# Reshaping a nanobody against a Thermaceae cation transporter

The starting design is a 119-residue nanobody (VHH) modeled against a cation transporter from Thermaceae, possibly a single domain of it.

Target: MTPETSIRVGYLAVSGLTCADCAEEVQEALLEAEGVRMAAVFPEEGLAAVAYAPKITRRANLLLLVKAAAITHGRDYQAGWMGSRRMLGGEE

Starting nanobody: QVQLVESGGGLVQPGGSLRLSCAASGSTSSIALVGWYRQAPGEQRESVASMIIFDFIYYADSVKGRFTISRDNAKNTVALQMNSLKPEDTAVYYCHAETAEGRKQFRYWGQGTQVTVSS

Modelled complex:
Amino acid sequence: MTPETSIRVGYLAVSGLTCADCAEEVQEALLEAEGVRMAAVFPEEGLAAVAYAPKITRRANLLLLVKAAAITHGRDYQAGWMGSRRMLGGEE
Amino acid sequence: QVQLVESGGGLVQPGGSLRLSCAASGSTSSIALVGWYRQAPGEQRESVASMIIFDFIYYADSVKGRFTISRDNAKNTVALQMNSLKPEDTAVYYCHAETAEGRKQFRYWGQGTQVTVSS
């Protein structure tokens, strides 16, 4: 059973995190989305992970928030979706 | 506060295998990444393999197909199975964890264990 009431963890491929503040900018952008409970960015692995409620926000919105942060800060980093899994409930 | 203790390093011949283990203790509930870095003399420390929140697994290209990261939930440990070892894998291997709590992301390191691949 995979109901949408579960929190999911989304995994993002992130590239272009070349500045000292870039990882924090991406993390803060993801945390601004309604329904995001946690976000962590791992620049050495080229990855970010976000715990979110899919009933409240969608993966496309998360990707747009990263793109918007890059534009706002004058950066060229970007993110792509790698997948997700349930965090709680009947699985995870 | 997270404490990490590695074990399992040693000397092995090329083509051999070793299994590293890392025990995590302390405030482990907020761990978002756990895995292994390595550093050879004169080189920068590099990420080798990580388990990122639950089961998302990262491997460096140089170790894919040879190394396998796994978790033993009963022992609260993470392991690195290293097969088909090459002299280039010689390094100090560090257990590494990162926590994420709100806007804060903290990094923790073990003391390191030496892996030497030599005839």

Numbering is sequential along each chain, not by an antibody scheme. All structures and binding effects here are computed, and none has been checked by experiment.

The nanobody lies across the target's strands. In CDR2, Ile52, Ile53, Phe54 and Phe56 cover a largely hydrophobic surface that includes target Val9, Tyr11, Met38, Phe42 and Leu47, while Asp55 forms a salt bridge with target Arg85. The binder's Leu33, Tyr37, Ser47 and Tyr58 surround target Glu45, and CDR3 reaches target Met38, Ala40, Val41 and Phe42.

Each mutant is built from and compared with the reference, the best design so far. Its substitutions carry forward only if it becomes the new reference.

## 1. Tyr58→Lys/Arg103→Asn

The predicted effect is strongly negative. In the reference, Tyr58 rests against target Glu45 and Leu47, and Arg103 grazes the helix around target Gln27. The mutant cannot be placed reliably. Lysine could complement Glu45, but losing the ring may matter more, although neither substitution is tested alone.

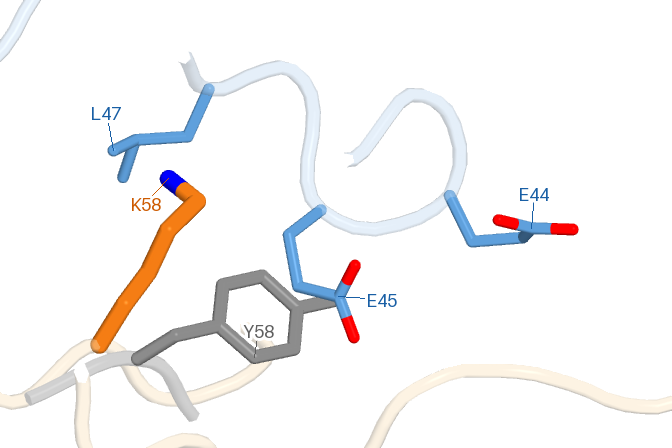
Tyr58→Lys near target Glu44, Glu45 and Leu47, with the old side chain gray, the new one orange and target residues blue. The close-ups each come from a single predicted structure, whose polar contacts are dashed; the description keeps to bonds found in a majority of the models.

## 2. Asp55→Glu/Arg103→Pro/Gln105→Thr

The calculation heavily disfavors this mutant, which has no dependable pose. Glutamate lengthens the side chain paired with target Arg85, and proline constrains CDR3. Threonine may be too short to reproduce Gln105's hydrogen bond to the backbone of target Val41. Any of these could contribute.

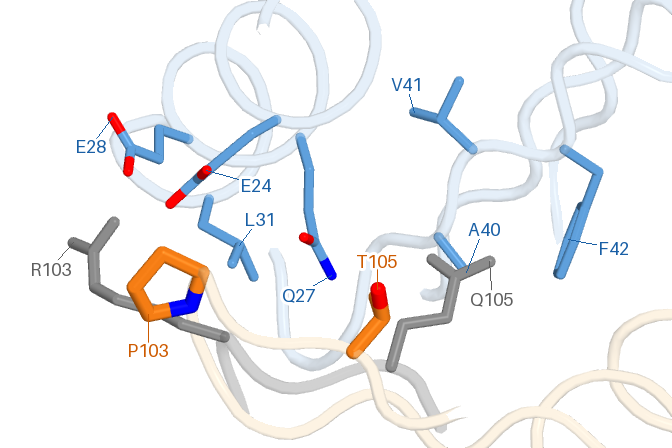
Gln105→Thr and Arg103→Pro near target Gln27, Leu31, Ala40 and Val41.

## 3. Ile53→Trp

Predicted affinity increases. Tryptophan keeps isoleucine's contacts with target Met38 and Ala49 and the backbone hydrogen bond to target Tyr11, while trading Val9 for Ala39 and Ala40. Its broad ring probably covers these small side chains well. Binder Ala32 also gains contact with target Phe42. This mutant becomes the reference.

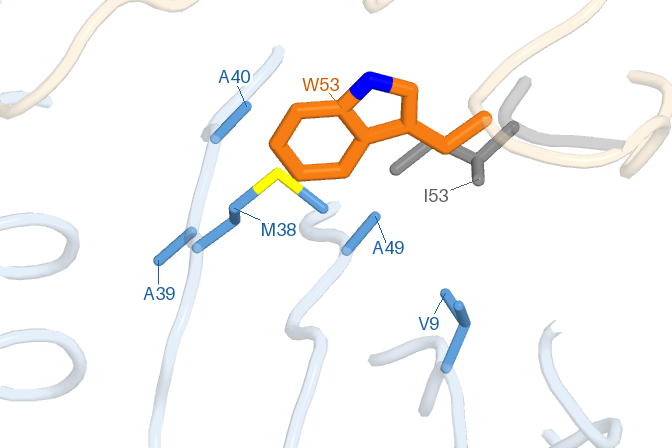
Ile53→Trp with target Val9, Met38, Ala39, Ala40 and Ala49.

## 4. Ser50→Ala

This substitution is expected to reduce affinity. Both residues only brush target Glu45, but binder Trp53 loses its hydrogen bond to target Tyr11 and its contacts with Ala39 and Ala40. Removing the hydroxyl may shift CDR2.

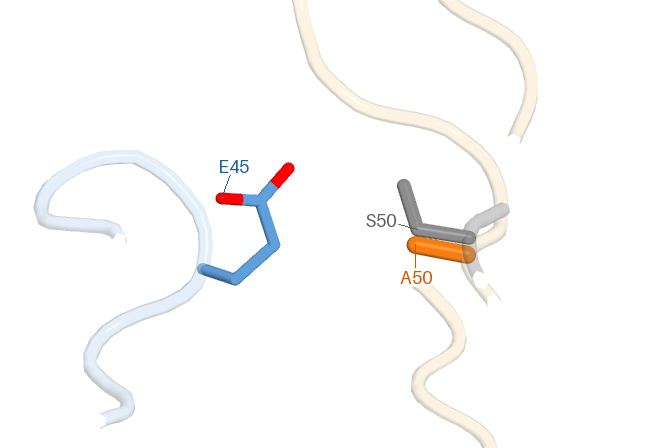
Ser50→Ala beside target Glu45.

## 5. Ile52→Met/Phe54→Val/Phe56→Thr

Predicted affinity decreases sharply, and the binding mode becomes uncertain. In the reference, Ile52 meets target Phe42 and Leu47, Phe54 meets Val9, Met38 and Met87, and Phe56 meets Tyr11, Leu47 and Met82. Removing both rings plausibly strips away too much hydrophobic cover.

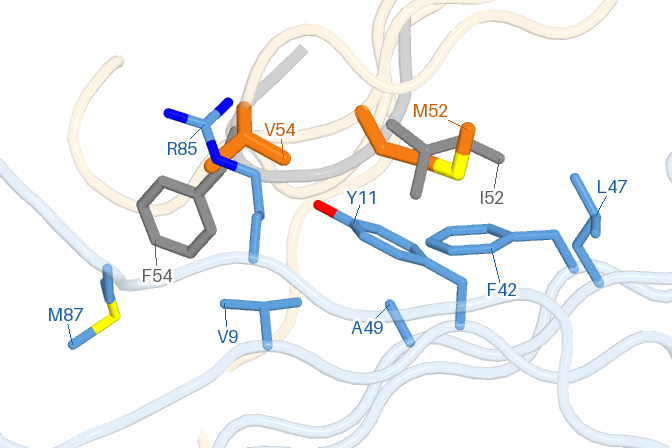
Phe54→Val and Ile52→Met, laid onto the reference pose, near target Val9, Phe42, Leu47 and Met87.

## 6. Ala32→Thr/Leu33→Val/Phe54→Arg

These substitutions are expected to hurt considerably, and no trustworthy complex emerges. Ala32 and Leu33 both touch target Phe42 in the reference. Arginine at 54 would bring charge to a hydrophobic patch near target Arg85, a possible cause that cannot be separated from the CDR1 changes.

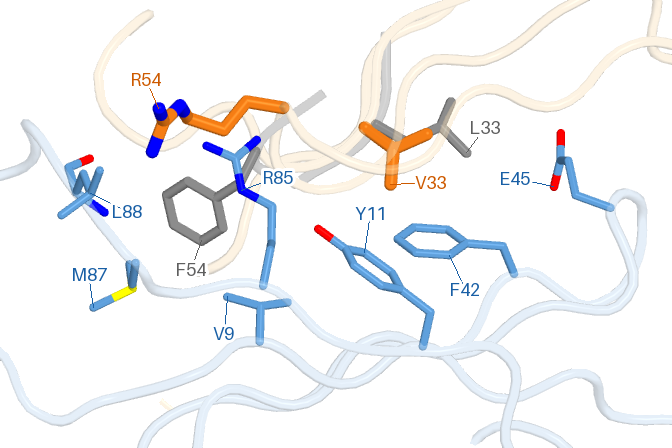
Phe54→Arg and Leu33→Val, laid onto the reference pose, near target Val9, Phe42, Glu45 and Arg85.

## 7. Ala32→Leu/Trp53→Met/Ala100→Phe

The calculation favors this combination. Phe100 lies against target Ala40 and Phe42, where alanine made only glancing contact with Ala39 and Ala40. Met53 gives up target Ala39 and Ala40, touches Val9 and Tyr11, and switches its backbone hydrogen bond from Tyr11 to Arg85. Leu32 sits more loosely against target Phe42 than alanine did. CDR3 may be taking over surface from tryptophan, but the credit cannot be divided. All three substitutions enter the reference.

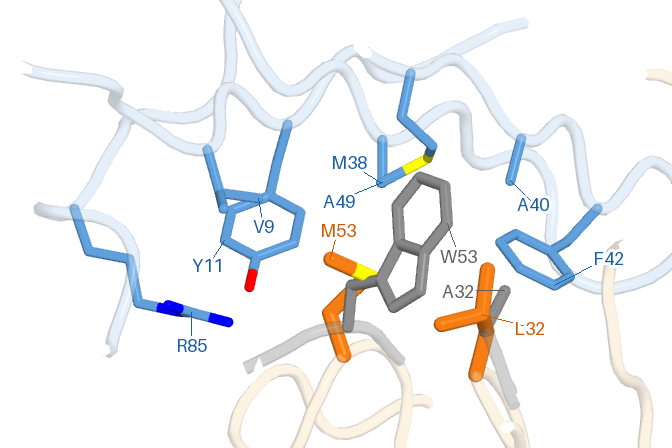
Trp53→Met and Ala32→Leu near target Val9, Tyr11, Met38, Ala40 and Phe42.

## 8. Leu32→Val/Arg107→Lys

The predicted effect is strongly positive. Valine settles against target Ala40 and Phe42, which leucine only skimmed. Binder Phe100 gains target Leu31, Gln105 gains a hydrogen bond to target Gln27, and Glu98 no longer sits close to the like charge of target Glu45. Neither residue at 107 makes steady contact, so valine's compact fit is the likelier explanation, though it is not isolated. Both substitutions carry forward.

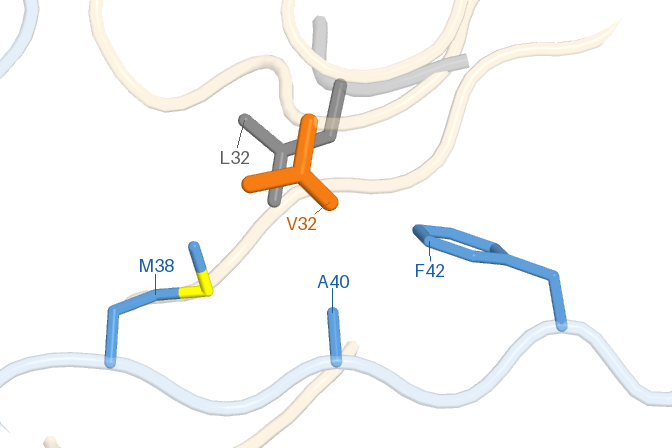
Leu32→Val with target Met38, Ala40 and Phe42.

## 9. Leu33→Ile/Phe100→Tyr

A large decrease in affinity is predicted, with no reliable placement. Isoleucine moves the branch point of the side chain facing target Phe42 and Glu45. Tyrosine adds a hydroxyl where Phe100 meets target Leu31, Met38 and Ala39. Either could disturb a close fit.

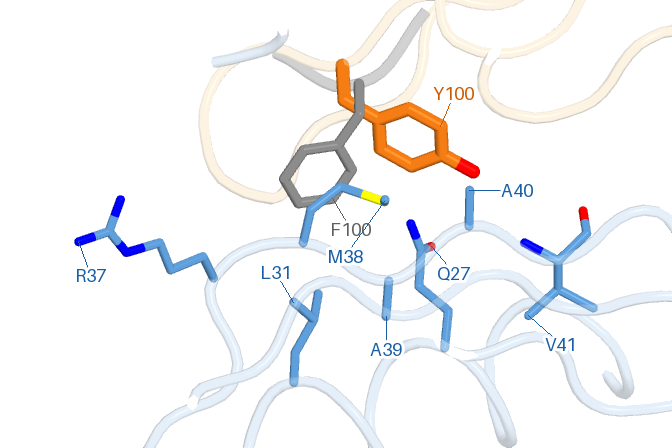
Phe100→Tyr, laid onto the reference pose, near target Leu31, Met38 and Ala39.

## 10. Asp55→Tyr/Phe100→Tyr/Gln105→Lys

This mutant is expected to reduce affinity. Tyr55 forms hydrogen bonds to target Glu91 and the Leu88 backbone but sacrifices the Arg85 salt bridge. Tyr100 leaves target Leu31, Met38 and Ala39 for Gln27, Ala40 and the Val41 backbone. Lys105 keeps the bond to target Val41 but loses Gln27 and Ala40. The new polar contacts apparently fail to repay these losses.

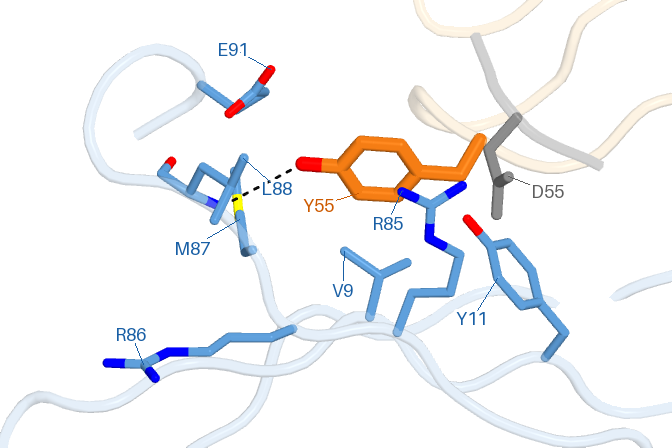
Asp55→Tyr near target Tyr11, Arg85, Leu88 and Glu91.

## 11. Ser50→Thr

Predicted affinity is essentially unchanged. Threonine turns serine's marginal contact with target Glu45 into a hydrogen bond, while binder Leu33 loses contact with that glutamate. The two effects may cancel, and the reference keeps serine.

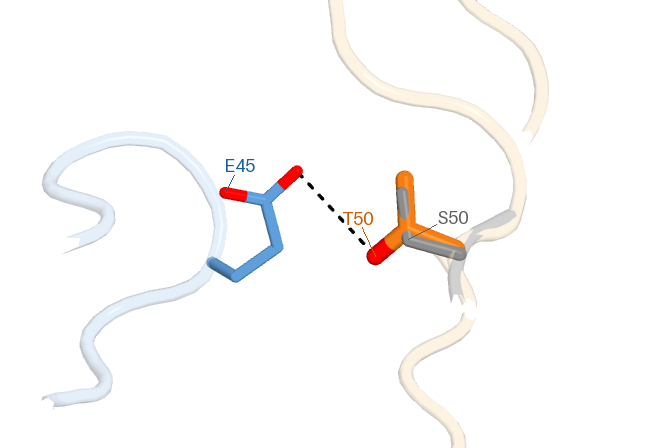
Ser50→Thr beside target Glu45.

## 12. Val32→Glu/Ser50→Lys

The calculation strongly disfavors this pair and finds no convincing pose. Glutamate would put charge where valine meets target Ala40 and Phe42. Lysine might attract target Glu45, but could be too long for serine's space.

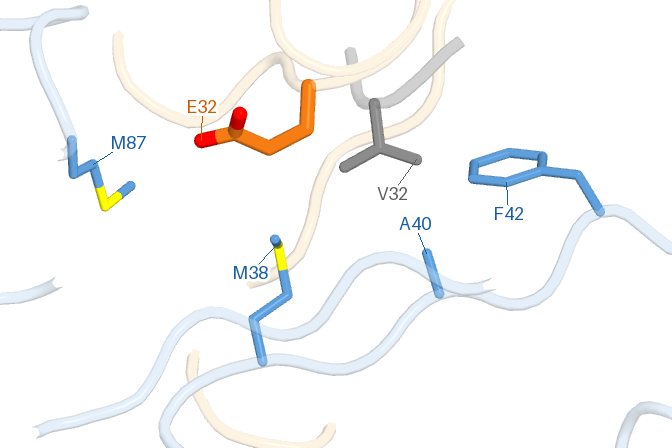
Val32→Glu near target Met38, Ala40 and Phe42.

## 13. Tyr58→Asp

On its own, this substitution is expected to hurt badly, and it leaves the pose unresolved. Aspartate replaces a ring lying against target Glu45 with a like charge. Repulsion may contribute, but the mutant containing Lys58 also fared poorly, and both lack the ring.

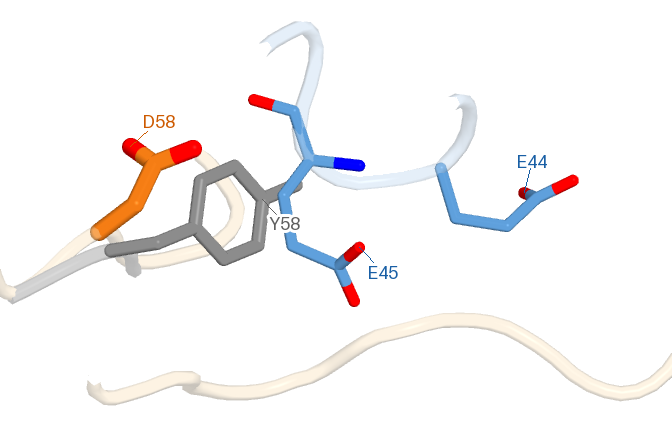
Tyr58→Asp, laid onto the reference pose, beside target Glu44 and Glu45.

## 14. Leu33→Arg/Met53→Pro/Gln105→Leu

Predicted affinity decreases steeply. Arg33 keeps contact with target Phe42 and forms a salt bridge with Glu45, but binder Tyr37 loses its hydrogen bond there. Pro53 gives up target Val9, Met38 and the backbone bond to Arg85. Leu105 still touches target Ala40 but cannot hydrogen-bond through its side chain to Gln27 or Val41. The new salt bridge seems insufficient compensation.

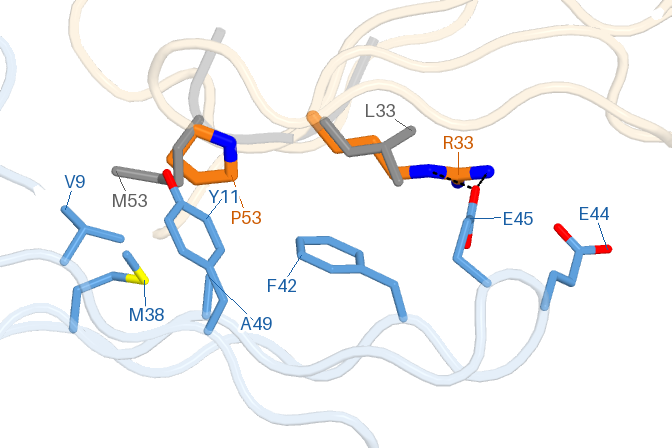
Met53→Pro and Leu33→Arg near target Tyr11, Met38, Phe42 and Glu45.

## 15. Ser50→Asn

The predicted effect is neutral, so serine stays. Like threonine, asparagine adds a hydrogen bond to target Glu45. Binder Tyr37 and Ser47 already donate to that glutamate, so another donor may offer little.

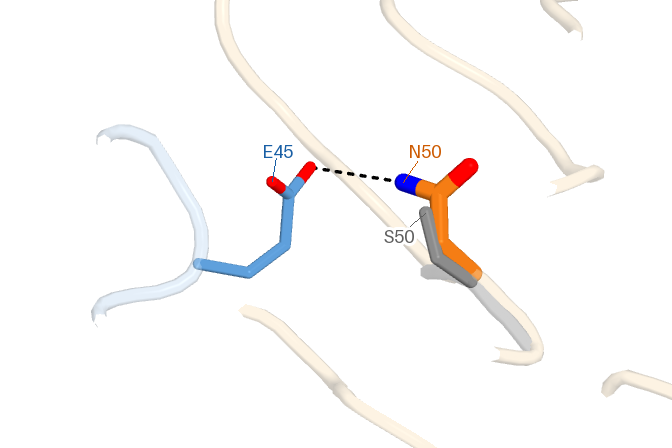
Ser50→Asn beside target Glu45.

## 16. Glu98→Phe

This substitution is expected to reduce affinity greatly. Both side chains touch target Phe42, but the binder loses Val32's contact with target Ala40, Asp55's close fit against Tyr11 and Gln105's bond to Gln27. The ring may displace its neighbors, although the contacts do not fully explain so large a drop.

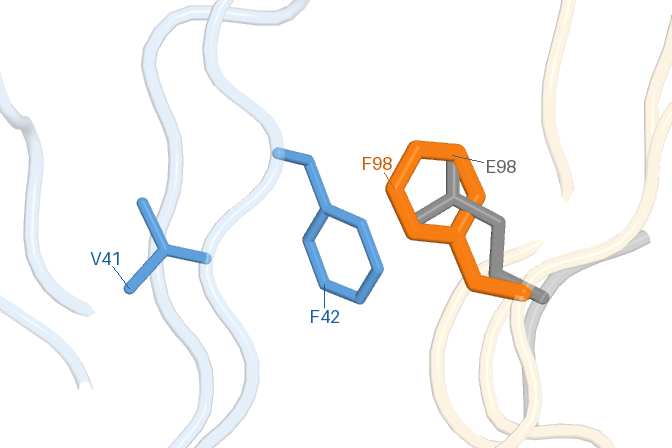
Glu98→Phe beside target Val41 and Phe42.

## The resulting design

The best design is mutant 8, which differs from the start by Ala32→Val/Ile53→Met/Ala100→Phe/Arg107→Lys. Its predicted affinity is far higher, and its interface is modeled with confidence.

Final nanobody: QVQLVESGGGLVQPGGSLRLSCAASGSTSSIVLVGWYRQAPGEQRESVASMIMFDFIYYADSVKGRFTISRDNAKNTVALQMNSLKPEDTAVYYCHAETFEGRKQFKYWGQGTQVTVSS

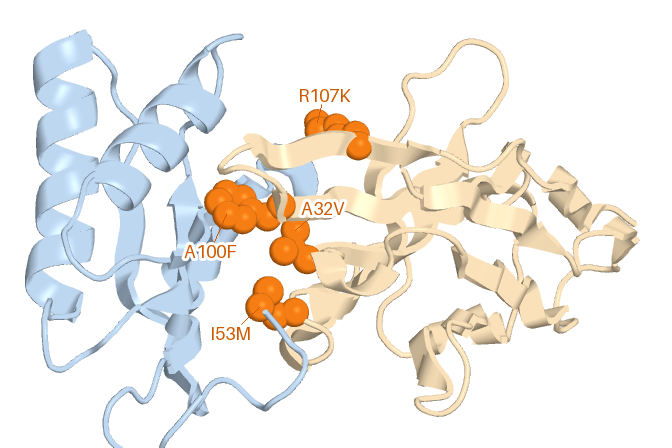
The final complex, with the target pale blue, the binder pale orange and side chains that differ from the start as orange spheres.

## What this target wants from a binder

The predictions favor well-fitted hydrophobic cover over the target's strands: compact Val32 against target Ala40 and Phe42, flexible Met53 against Val9, Tyr11 and Met38, and aromatic Phe100 against Leu31, Met38 and Ala39. Binder Leu33, Ile52 and Phe56 extend this cover across target Phe42, Leu47 and Met82. Most of these positions were changed only in combinations, so their individual contributions are inferred.

Around that core, the calculations favor keeping Asp55 paired with target Arg85, Gln105 bonded to target Gln27 and the Val41 backbone, and Tyr37, Ser47 and Tyr58 around target Glu45. Position 50 appears to suit a small polar residue, with no predicted gain from an extra hydrogen bond.

The clearest changes to avoid, each disfavored alone, are Tyr58→Asp, Glu98→Phe and Ser50→Ala. Combined mutants also argue against charge on the hydrophobic surface, tyrosine at 100, proline at 53 and removing the Phe54 and Phe56 rings together.